The nanobody covered a mixed surface of helices, strand edges and loops on the phage tail assembly protein of Rhizobium sp. Root149, where acidic and basic side chains lay among small hydrophobic patches. All structures and binding outcomes described here were computed, and none was tested experimentally.

Target sequence: MMMVTVTLKKPVEHDGGKLTELHFNREAEVGDMILASRFSTNEEKTAVMLAALSDTPLPLFKKIKLPDFNRILDQTKHLLSDLEGNE

Starting nanobody: QVQLVESGGGLVQAGGSLRLSCAASGFTGDIRRMHWYRQAPGKEREWVAAINARNGDTHYADSVKGRFTISRDNAKNTVYLQMNSLKPEDTAVYYCNVAAREPYGLIKSYWGQGTQVTVSS

Backbone model:
């Protein structure tokens, strides 16, 4: 099982605490894909998938600044590529 | 009704140890992650440690690595923080946070009320 930790350069505030890093330490499941399919844009689907894989509430995940999100994408693309398949 | 109740805080001398507990009850969804955060007077609440409820993987903030251990008891839905080699800088209110998956989908997180840890020099 591959684990990815991404530290945010700009932490995100939530209810008096701060989200400072994300931990992606599970494989995606069909349920994650089905949940993401309820959202219309590819960007939103990707955010929903990554929020689920890091066990992060989606409203909190949506507050992540774009430079940090791009680093998350880079470091987790193999998790999403495996879900989408190469064929 | 979801409840998170922290316990085990107190006053301890530097170099000492404490074990915090957080009992989770009332969850109807699947608990996915359990965390400890802390907030020192005049400072922002900061993340301390996490444990993945499914596979047991643990993660720690750099400031506590090697001194603190997070663990859980699946049978009791309880998460623990063993704090060793305590320093005055560890003085804070410690909060439990639980991330759970609602039926049909999204993650929701819940906070406990906090327990005070005071480390005297």
């Amino acid at each position: 099982m591959m684990m990815v930790t991404v530290t945010l350069k700009k932490p995100v505030e939530h209810d008096g605490g701060k989200l400072t890093e994300l931990h992606f330490n599970r494989e995606a499941e069909v349920g994650d894909m089905i949940l993401a399919s309820r959202f219309s844009t590819n960007e939103e689907k990707t955010a929903v998938m990554l929020a689920a894989l890091s066990d992060t509430p989606l409203p909190l995940f949506k507050k992540i600044k774009l430079p940090d999100f791009n680093r998350i994408l880079d470091q987790t693309k193999h998790l999403l590529s495996d879900l989408e398949g190469n064929e | 009704q979801v409840q998170l109740v922290e316990s085990g805080g107190g006053l301890v001398q530097a170099g000492g140890s404490l074990r915090l507990s957080c009992a989770a009850s009332g969850f109807t969804g699947d608990i996915r992650r359990m965390h400890w955060y802390r907030q020192a007077p005049g400072k922002e609440r900061e993340w301390v440690a996490a444990i993945n409820a499914r596979n047991g993987d643990t993660h720690y903030a750099d400031s506590v690595k090697g001194r603190f251990t997070i663990s859980r008891d699946n049978a009791k839905n309880t998460v623990y923080l063993q704090m060793n080699s305590l320093k005055p800088e560890d003085t804070a209110v410690y909060y439990c946070n639980v991330a759970a998956r609602e039926p049909y989908g999204l993650i929701k997180s819940y906070w406990g009320q906090g327990t005070q840890v005071t480390v005297s020099s």

Residues were numbered sequentially along each chain, without an antibody numbering scheme. Every replacement was made in the nanobody, and each mutant was compared with the parent sequence, meaning the best design up to that point.

## Mutant 1

Combining p.Arg32Tyr (CDR1), p.Arg54Ser (CDR2) and p.Lys108Ile (CDR3) greatly reduced predicted binding. Arg32 had rested against target Asp55, Arg54 had formed a salt bridge with target Glu29, and Lys108 had grazed target Pro57. Losing positive charge near these acids may have mattered, but the mutant could not be placed reliably.

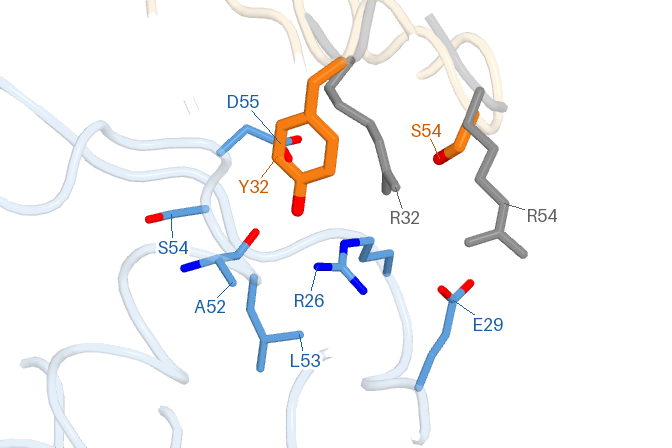
Replacements p.Arg32Tyr and p.Arg54Ser are overlaid on the parent pose, with old side chains gray, new ones orange and target residues, including Arg26, Glu29 and Asp55, blue. Only one of the repeated predictions is pictured each time, with dashes for its possible hydrogen bonds; a bond that most other predictions lack is treated as absent in the text.

## Mutant 2

With p.Arg33Asn (CDR1) and p.Asp57Ile (CDR2), predicted affinity fell sharply, and no dependable pose emerged. Arg33 had paired with target Asp55 and hydrogen-bonded to target Asn25 and the backbones of target His23 and Leu53, while Asp57 had touched target Met3. A short, neutral asparagine probably could not sustain the arginine's network.

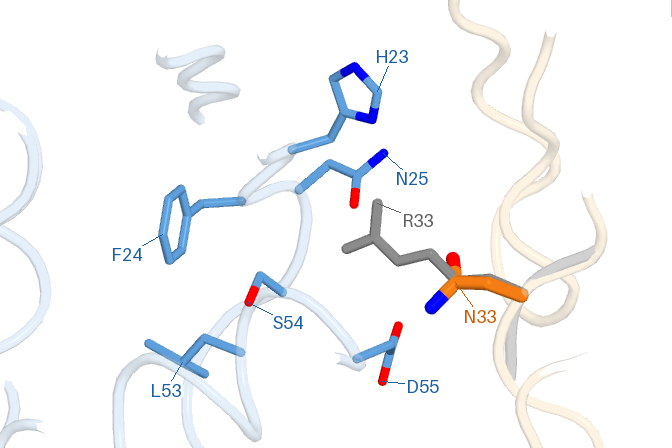
Replacement p.Arg33Asn is overlaid on the parent pose beside target His23, Asn25 and Asp55.

## Mutant 3

Replacements p.Asn55Gly (CDR2), p.Ala99Gly and p.Ser109Leu (both CDR3) were predicted to destabilize the complex severely. Binder Asn55 had hydrogen-bonded to the backbone of target Asn25, while Ala99 and Ser109 had brushed target Asp55 and Pro57, respectively. Two glycines may have loosened the loops, although the new geometry was uncertain.

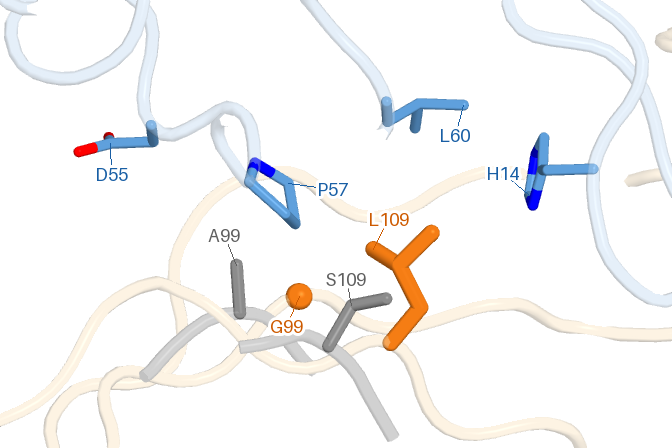
Replacements p.Ser109Leu and p.Ala99Gly appear with target His14, Asp55 and Pro57.

## Mutant 4

Introducing p.Asp57Gly, p.His59Val (CDR2) and p.Tyr104Phe (CDR3) strongly reduced predicted binding and left the orientation unresolved. Asp57 and His59 had both met target Met3, with His59 also against target His23, whereas Tyr104 had scarcely reached target Leu35. The smaller CDR2 residues perhaps covered their patch poorly.

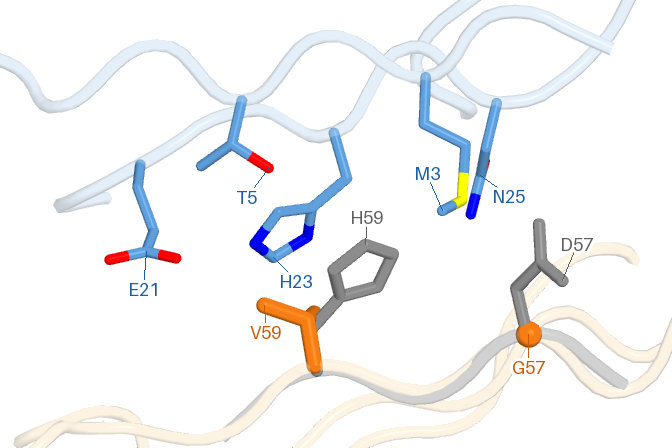
Replacements p.His59Val and p.Asp57Gly are overlaid on the parent pose near target Met3 and His23.

## Mutant 5

Predicted affinity dropped steeply with p.Arg32Phe and the CDR2 replacements p.Ala50Asp, p.Asn55Ser and p.His59Phe. No credible pose remained. Ala50 had made no consistent contact, but the other replacements altered side chains facing target Asp55, Asn25, Met3 and His23, possibly disturbing several interactions at once.

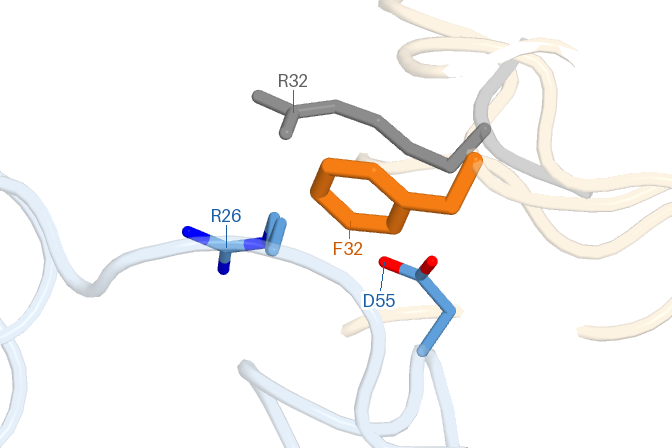
Replacement p.Arg32Phe is overlaid on the parent pose beside target Arg26 and Asp55.

## Mutant 6

Together, p.Arg33Asn, p.Asn55Arg and p.Ile107Leu (CDR3) greatly lowered predicted affinity, leaving the new contacts unknown. The side chains of Arg33 and Asn55, both hydrogen-bond partners of target Asn25, were removed, a plausible cause. Ile107 had lain along target Asp55, Thr56 and Pro57, where altered branching might also have hurt.

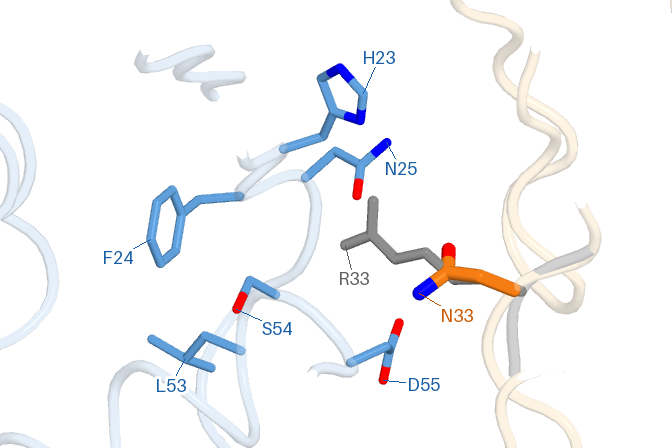
Replacement p.Arg33Asn is overlaid on the parent pose near target Asn25, Leu53 and Asp55.

## Mutant 7

Pairing p.Arg54Glu with p.Ser109Leu greatly improved predicted binding, and both entered the parent sequence. Position 54 gave up its salt bridge to target Glu29 but no longer held a positive charge near target Arg26, which Glu54 only grazed. Leu109 packed against target Pro57, which serine had hardly reached. Framework Tyr37 gained contact with target His14, while binder Arg101 lost its salt bridge to target Asp32. Reduced repulsion and better hydrophobic packing were both plausible, but inseparable, explanations.

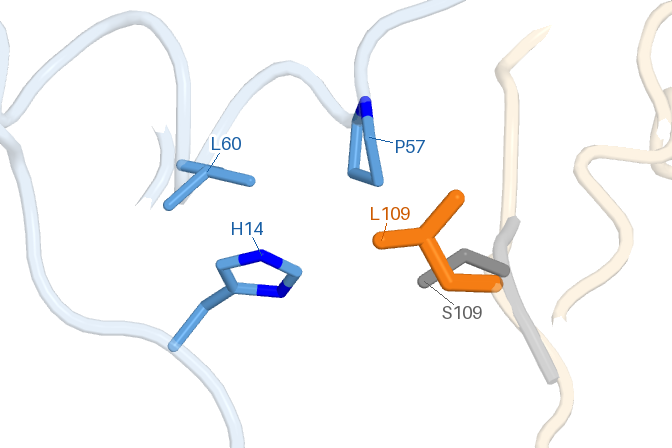
Replacement p.Ser109Leu appears with target His14, Pro57 and Leu60.

## Mutant 8

The combination of p.Arg33Ile, p.Arg101Gly (CDR3) and p.Leu109Phe was predicted to destabilize the complex greatly and gave no trustworthy pose. Isoleucine could not supply the polar bonds of Arg33, and phenylalanine may have crowded target Pro57. Any benefit from removing Arg101's charge near target Arg26 was apparently outweighed.

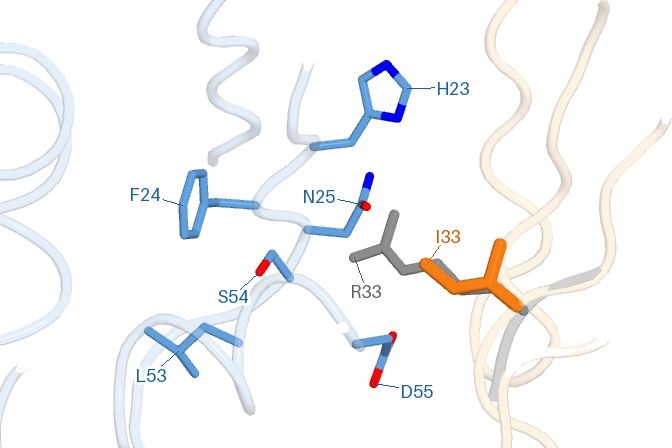
Replacement p.Arg33Ile is overlaid on the parent pose beside target His23, Asn25 and Asp55.

## Mutant 9

After p.Arg32Ile, p.Asp57His and p.Leu109Glu, predicted binding was much reduced and the placement uncertain. In the parent, Arg32 had formed a salt bridge with target Asp55, and Asp57 a hydrogen bond with target Asn25. Losing that bridge and putting a charge beside the nonpolar target Pro57 were likely costs.

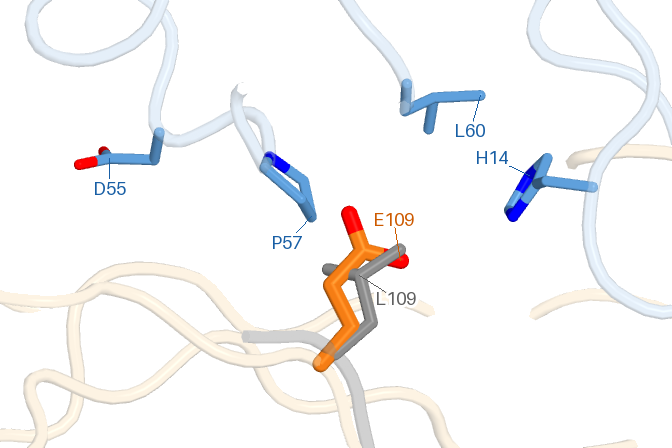
Replacement p.Leu109Glu is overlaid on the parent pose near target Pro57 and Leu60.

## Mutant 10

With p.Asn52Ser (CDR2), p.Tyr104Asp and p.Leu109Pro, predicted affinity fell far below the parent's. Ser52 made only marginal contact with target Asn25, against which asparagine had packed. Position 104 kept its backbone hydrogen bond to target Arg38, and Pro109 still met target Pro57. However, framework Tyr37 and Trp111 lost their packing against target His14, suggesting that proline might have distorted the base of CDR3.

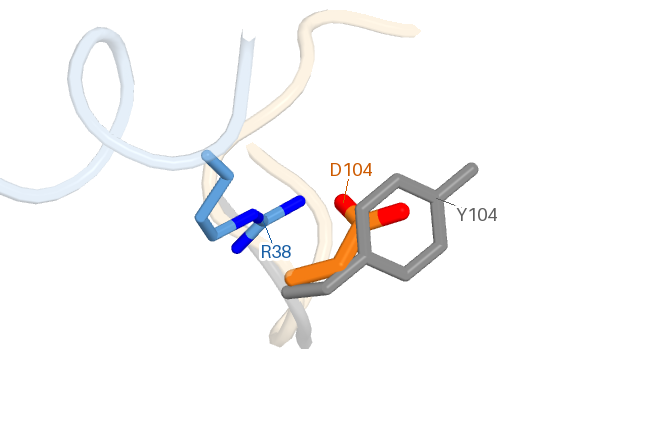
Replacement p.Tyr104Asp appears with target Arg38.

## Mutant 11

Replacements p.Asn52Ser, p.Pro103Glu (CDR3) and p.Lys108Asp improved predicted binding and were carried forward. Ser52 kept the packing against target Asn25, position 103 remained without steady contact, and Asp108 gave up a faint touch on target Pro57. The benefit may have been indirect: binder Arg101 regained its salt bridge to target Asp32, Glu54 settled against target Arg26, and Tyr104 exchanged its hydrogen bond to target Arg38 for one to target Glu29.

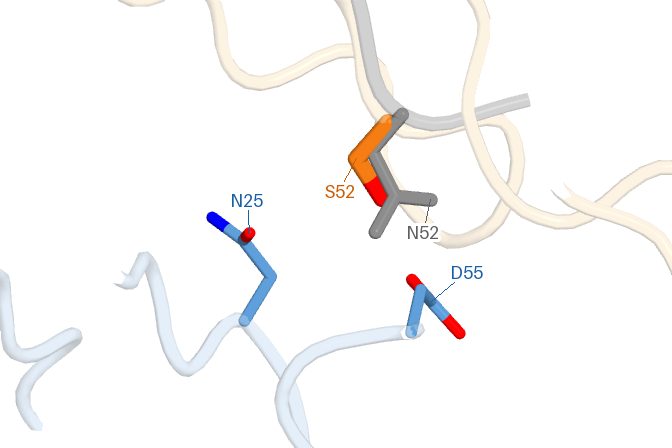
Replacement p.Asn52Ser appears with target Asn25 and Asp55.

## Mutant 12

Adding p.Asp57Thr, p.Ala99Gly and p.Leu106Phe (CDR3) was predicted to destabilize the complex strongly. Thr57 retained contact with target Met3 but lost the hydrogen bond to target Asn25, and Gly99 no longer brushed target Asp55. Phe106 met the same target residues as leucine: Leu35, Phe39 and Leu58. Lost contacts from Ser52 to target Asn25 and from Tyr37 to target His14 may have contributed.

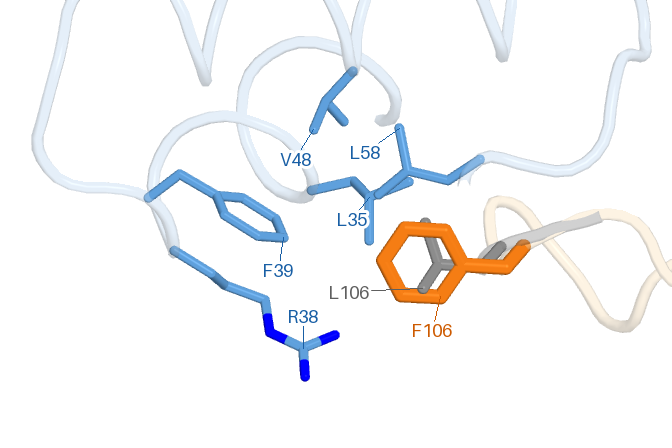
Replacement p.Leu106Phe appears among target Leu35, Phe39 and Leu58.

## Mutant 13

Replacements p.Asp30Pro (CDR1) and p.Tyr104Asp left predicted binding essentially unchanged, so the parent sequence was kept. Position 30 had no steady contact either way. Asp104 traded tyrosine's contacts with target Glu29, Gly31 and Asp32 for a backbone hydrogen bond to target Arg38. Binder Arg33 regained packing against target His23 while Arg101 lost its salt bridge, so gains and losses perhaps cancelled.

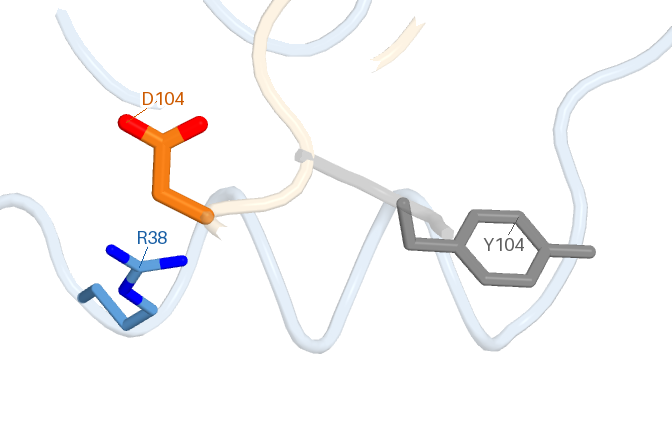
Replacement p.Tyr104Asp appears beside target Arg38, with the parent overlaid on the mutant's pose.

## Mutant 14

When p.Asp30Pro and p.Tyr104Asp were joined by p.Asp57Phe and p.Glu102Asn (CDR3), predicted affinity rose, and all four entered the parent sequence. Comparison with mutant 13 implicated the added pair. Position 102 made no consistent contact, whereas Phe57 lay against target Met3 and Asn25, plausibly giving the methionine a broader nonpolar partner. Ser52 now hydrogen-bonded to target Asn25, as Asp57 and Arg33 had previously done.

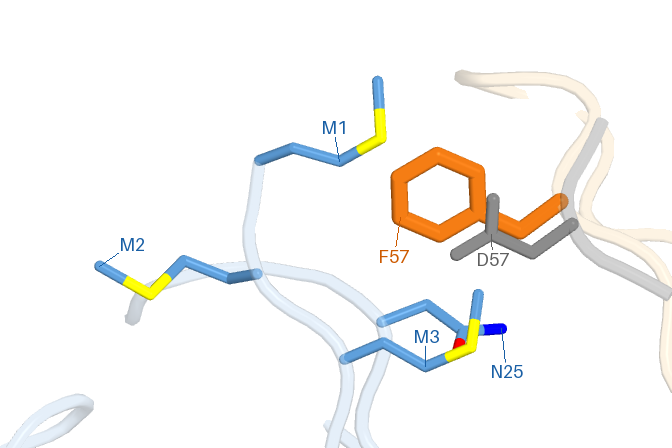
Replacement p.Asp57Phe appears with target Met1, Met2, Met3 and Asn25.

## Mutant 15

The set p.Arg33Gln, p.His59Leu, p.Leu106Val and p.Ile107Ser severely reduced predicted binding, with no convincing pose. Glutamine lacked Arg33's charge for target Asp55, and leucine could not reproduce His59's hydrogen bond to target Asn25. The smaller CDR3 side chains probably also covered less of target Leu35 and Pro57.

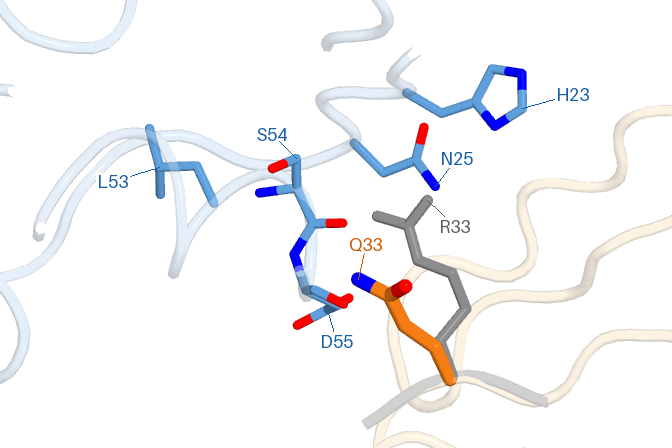
Replacement p.Arg33Gln is overlaid on the parent pose near target His23 and Asp55.

## Mutant 16

Following p.Asn55Gln, p.His59Asn and p.Asp104Arg, predicted affinity fell sharply and the binding geometry became unclear. Asn55 and His59 had both hydrogen-bonded to target Asn25, and side chains of different reach may have missed it. Arg104 might also have repelled target Arg38, the backbone hydrogen-bond partner of Asp104.

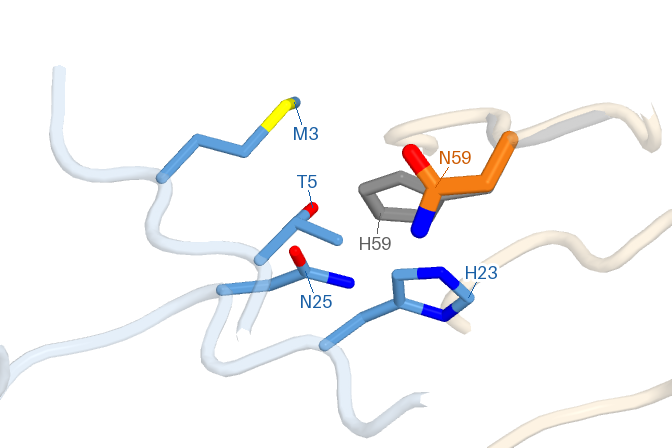
Replacement p.His59Asn is overlaid on the parent pose beside target Met3, His23 and Asn25.

## Mutant 17

Replacements p.Arg32Pro, p.Phe57Pro, p.Leu106Ile and p.Ile107Thr were predicted to destabilize the complex severely, and no reliable arrangement was found. The prolines removed a salt bridge to target Asp55 and aromatic packing against target Met3, and may have bent their loops. The CDR3 replacements possibly weakened packing at target Leu35 and Pro57.

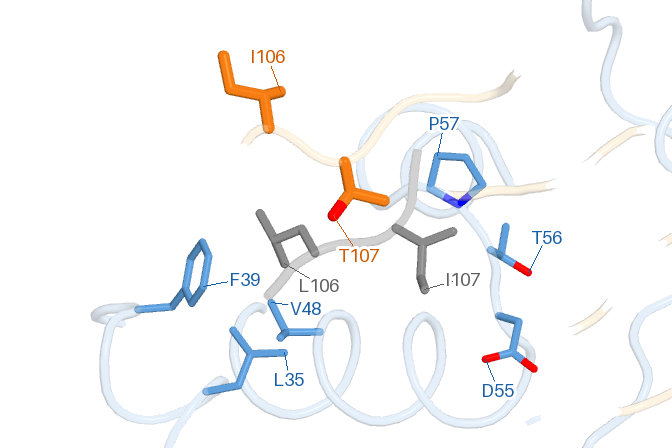
Replacements p.Ile107Thr and p.Leu106Ile are overlaid on the parent pose near target Leu35, Phe39 and Pro57.

## Mutant 18

With p.Phe57Ile and p.Ile107Leu, predicted binding was reduced. Ile57 still touched target Met3 and Asn25, and Leu107 still lay along target Asp55, Thr56 and Pro57. Framework Glu44 came near the like-charged target Glu13, but the contacts otherwise offered little explanation.

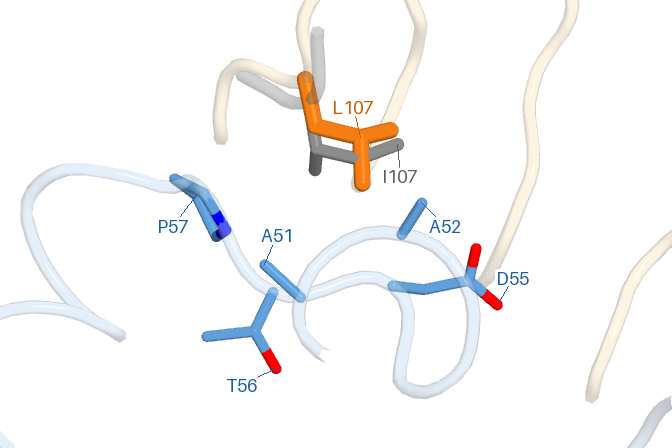
Replacement p.Ile107Leu appears with target Asp55, Thr56 and Pro57.

## Preferences of the target

The best design overall was mutant 14, which accumulated the replacements of mutants 7, 11 and 14 and had far better predicted binding than the starting nanobody.

Final sequence: QVQLVESGGGLVQAGGSLRLSCAASGFTGPIRRMHWYRQAPGKEREWVAAISAENGFTHYADSVKGRFTISRDNAKNTVYLQMNSLKPEDTAVYYCNVAARNEDGLIDLYWGQGTQVTVSS

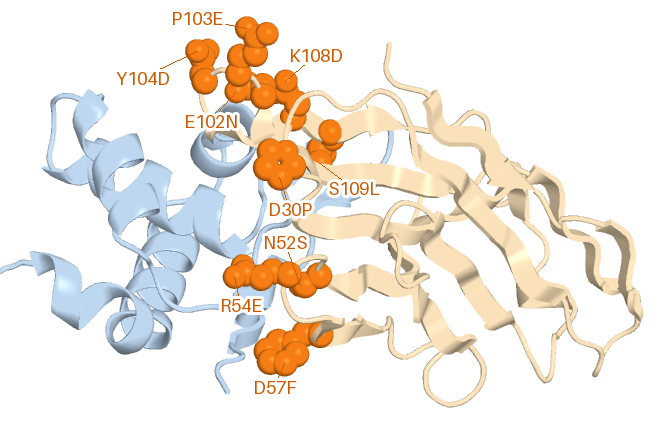
The final complex shows the target in pale blue, the binder in pale orange and side chains differing from the start as orange spheres.

The predictions favored keeping binder Arg32 and Arg33 paired with target Asp55, and hydrogen-bonding side chains at binder positions 52, 55 and 59 around target Asn25. Every mutant altering Arg32, Arg33, Asn55 or His59 fared much worse, although none tested these positions alone. Nonpolar packing completed the interface, with Phe57 against target Met3, Leu106 against target Leu35, and Ile107 and Leu109 against target Pro57, supported by framework Tyr37 at target His14.

Glutamate at binder position 54 accompanied the largest gain, suggesting that positive charge there was best avoided, while aspartate was tolerated at 104 and proline at 30. The predictions disfavored combinations that introduced glycine into the loops, put proline at contact positions, or changed the size or branching of Leu106 and Ile107.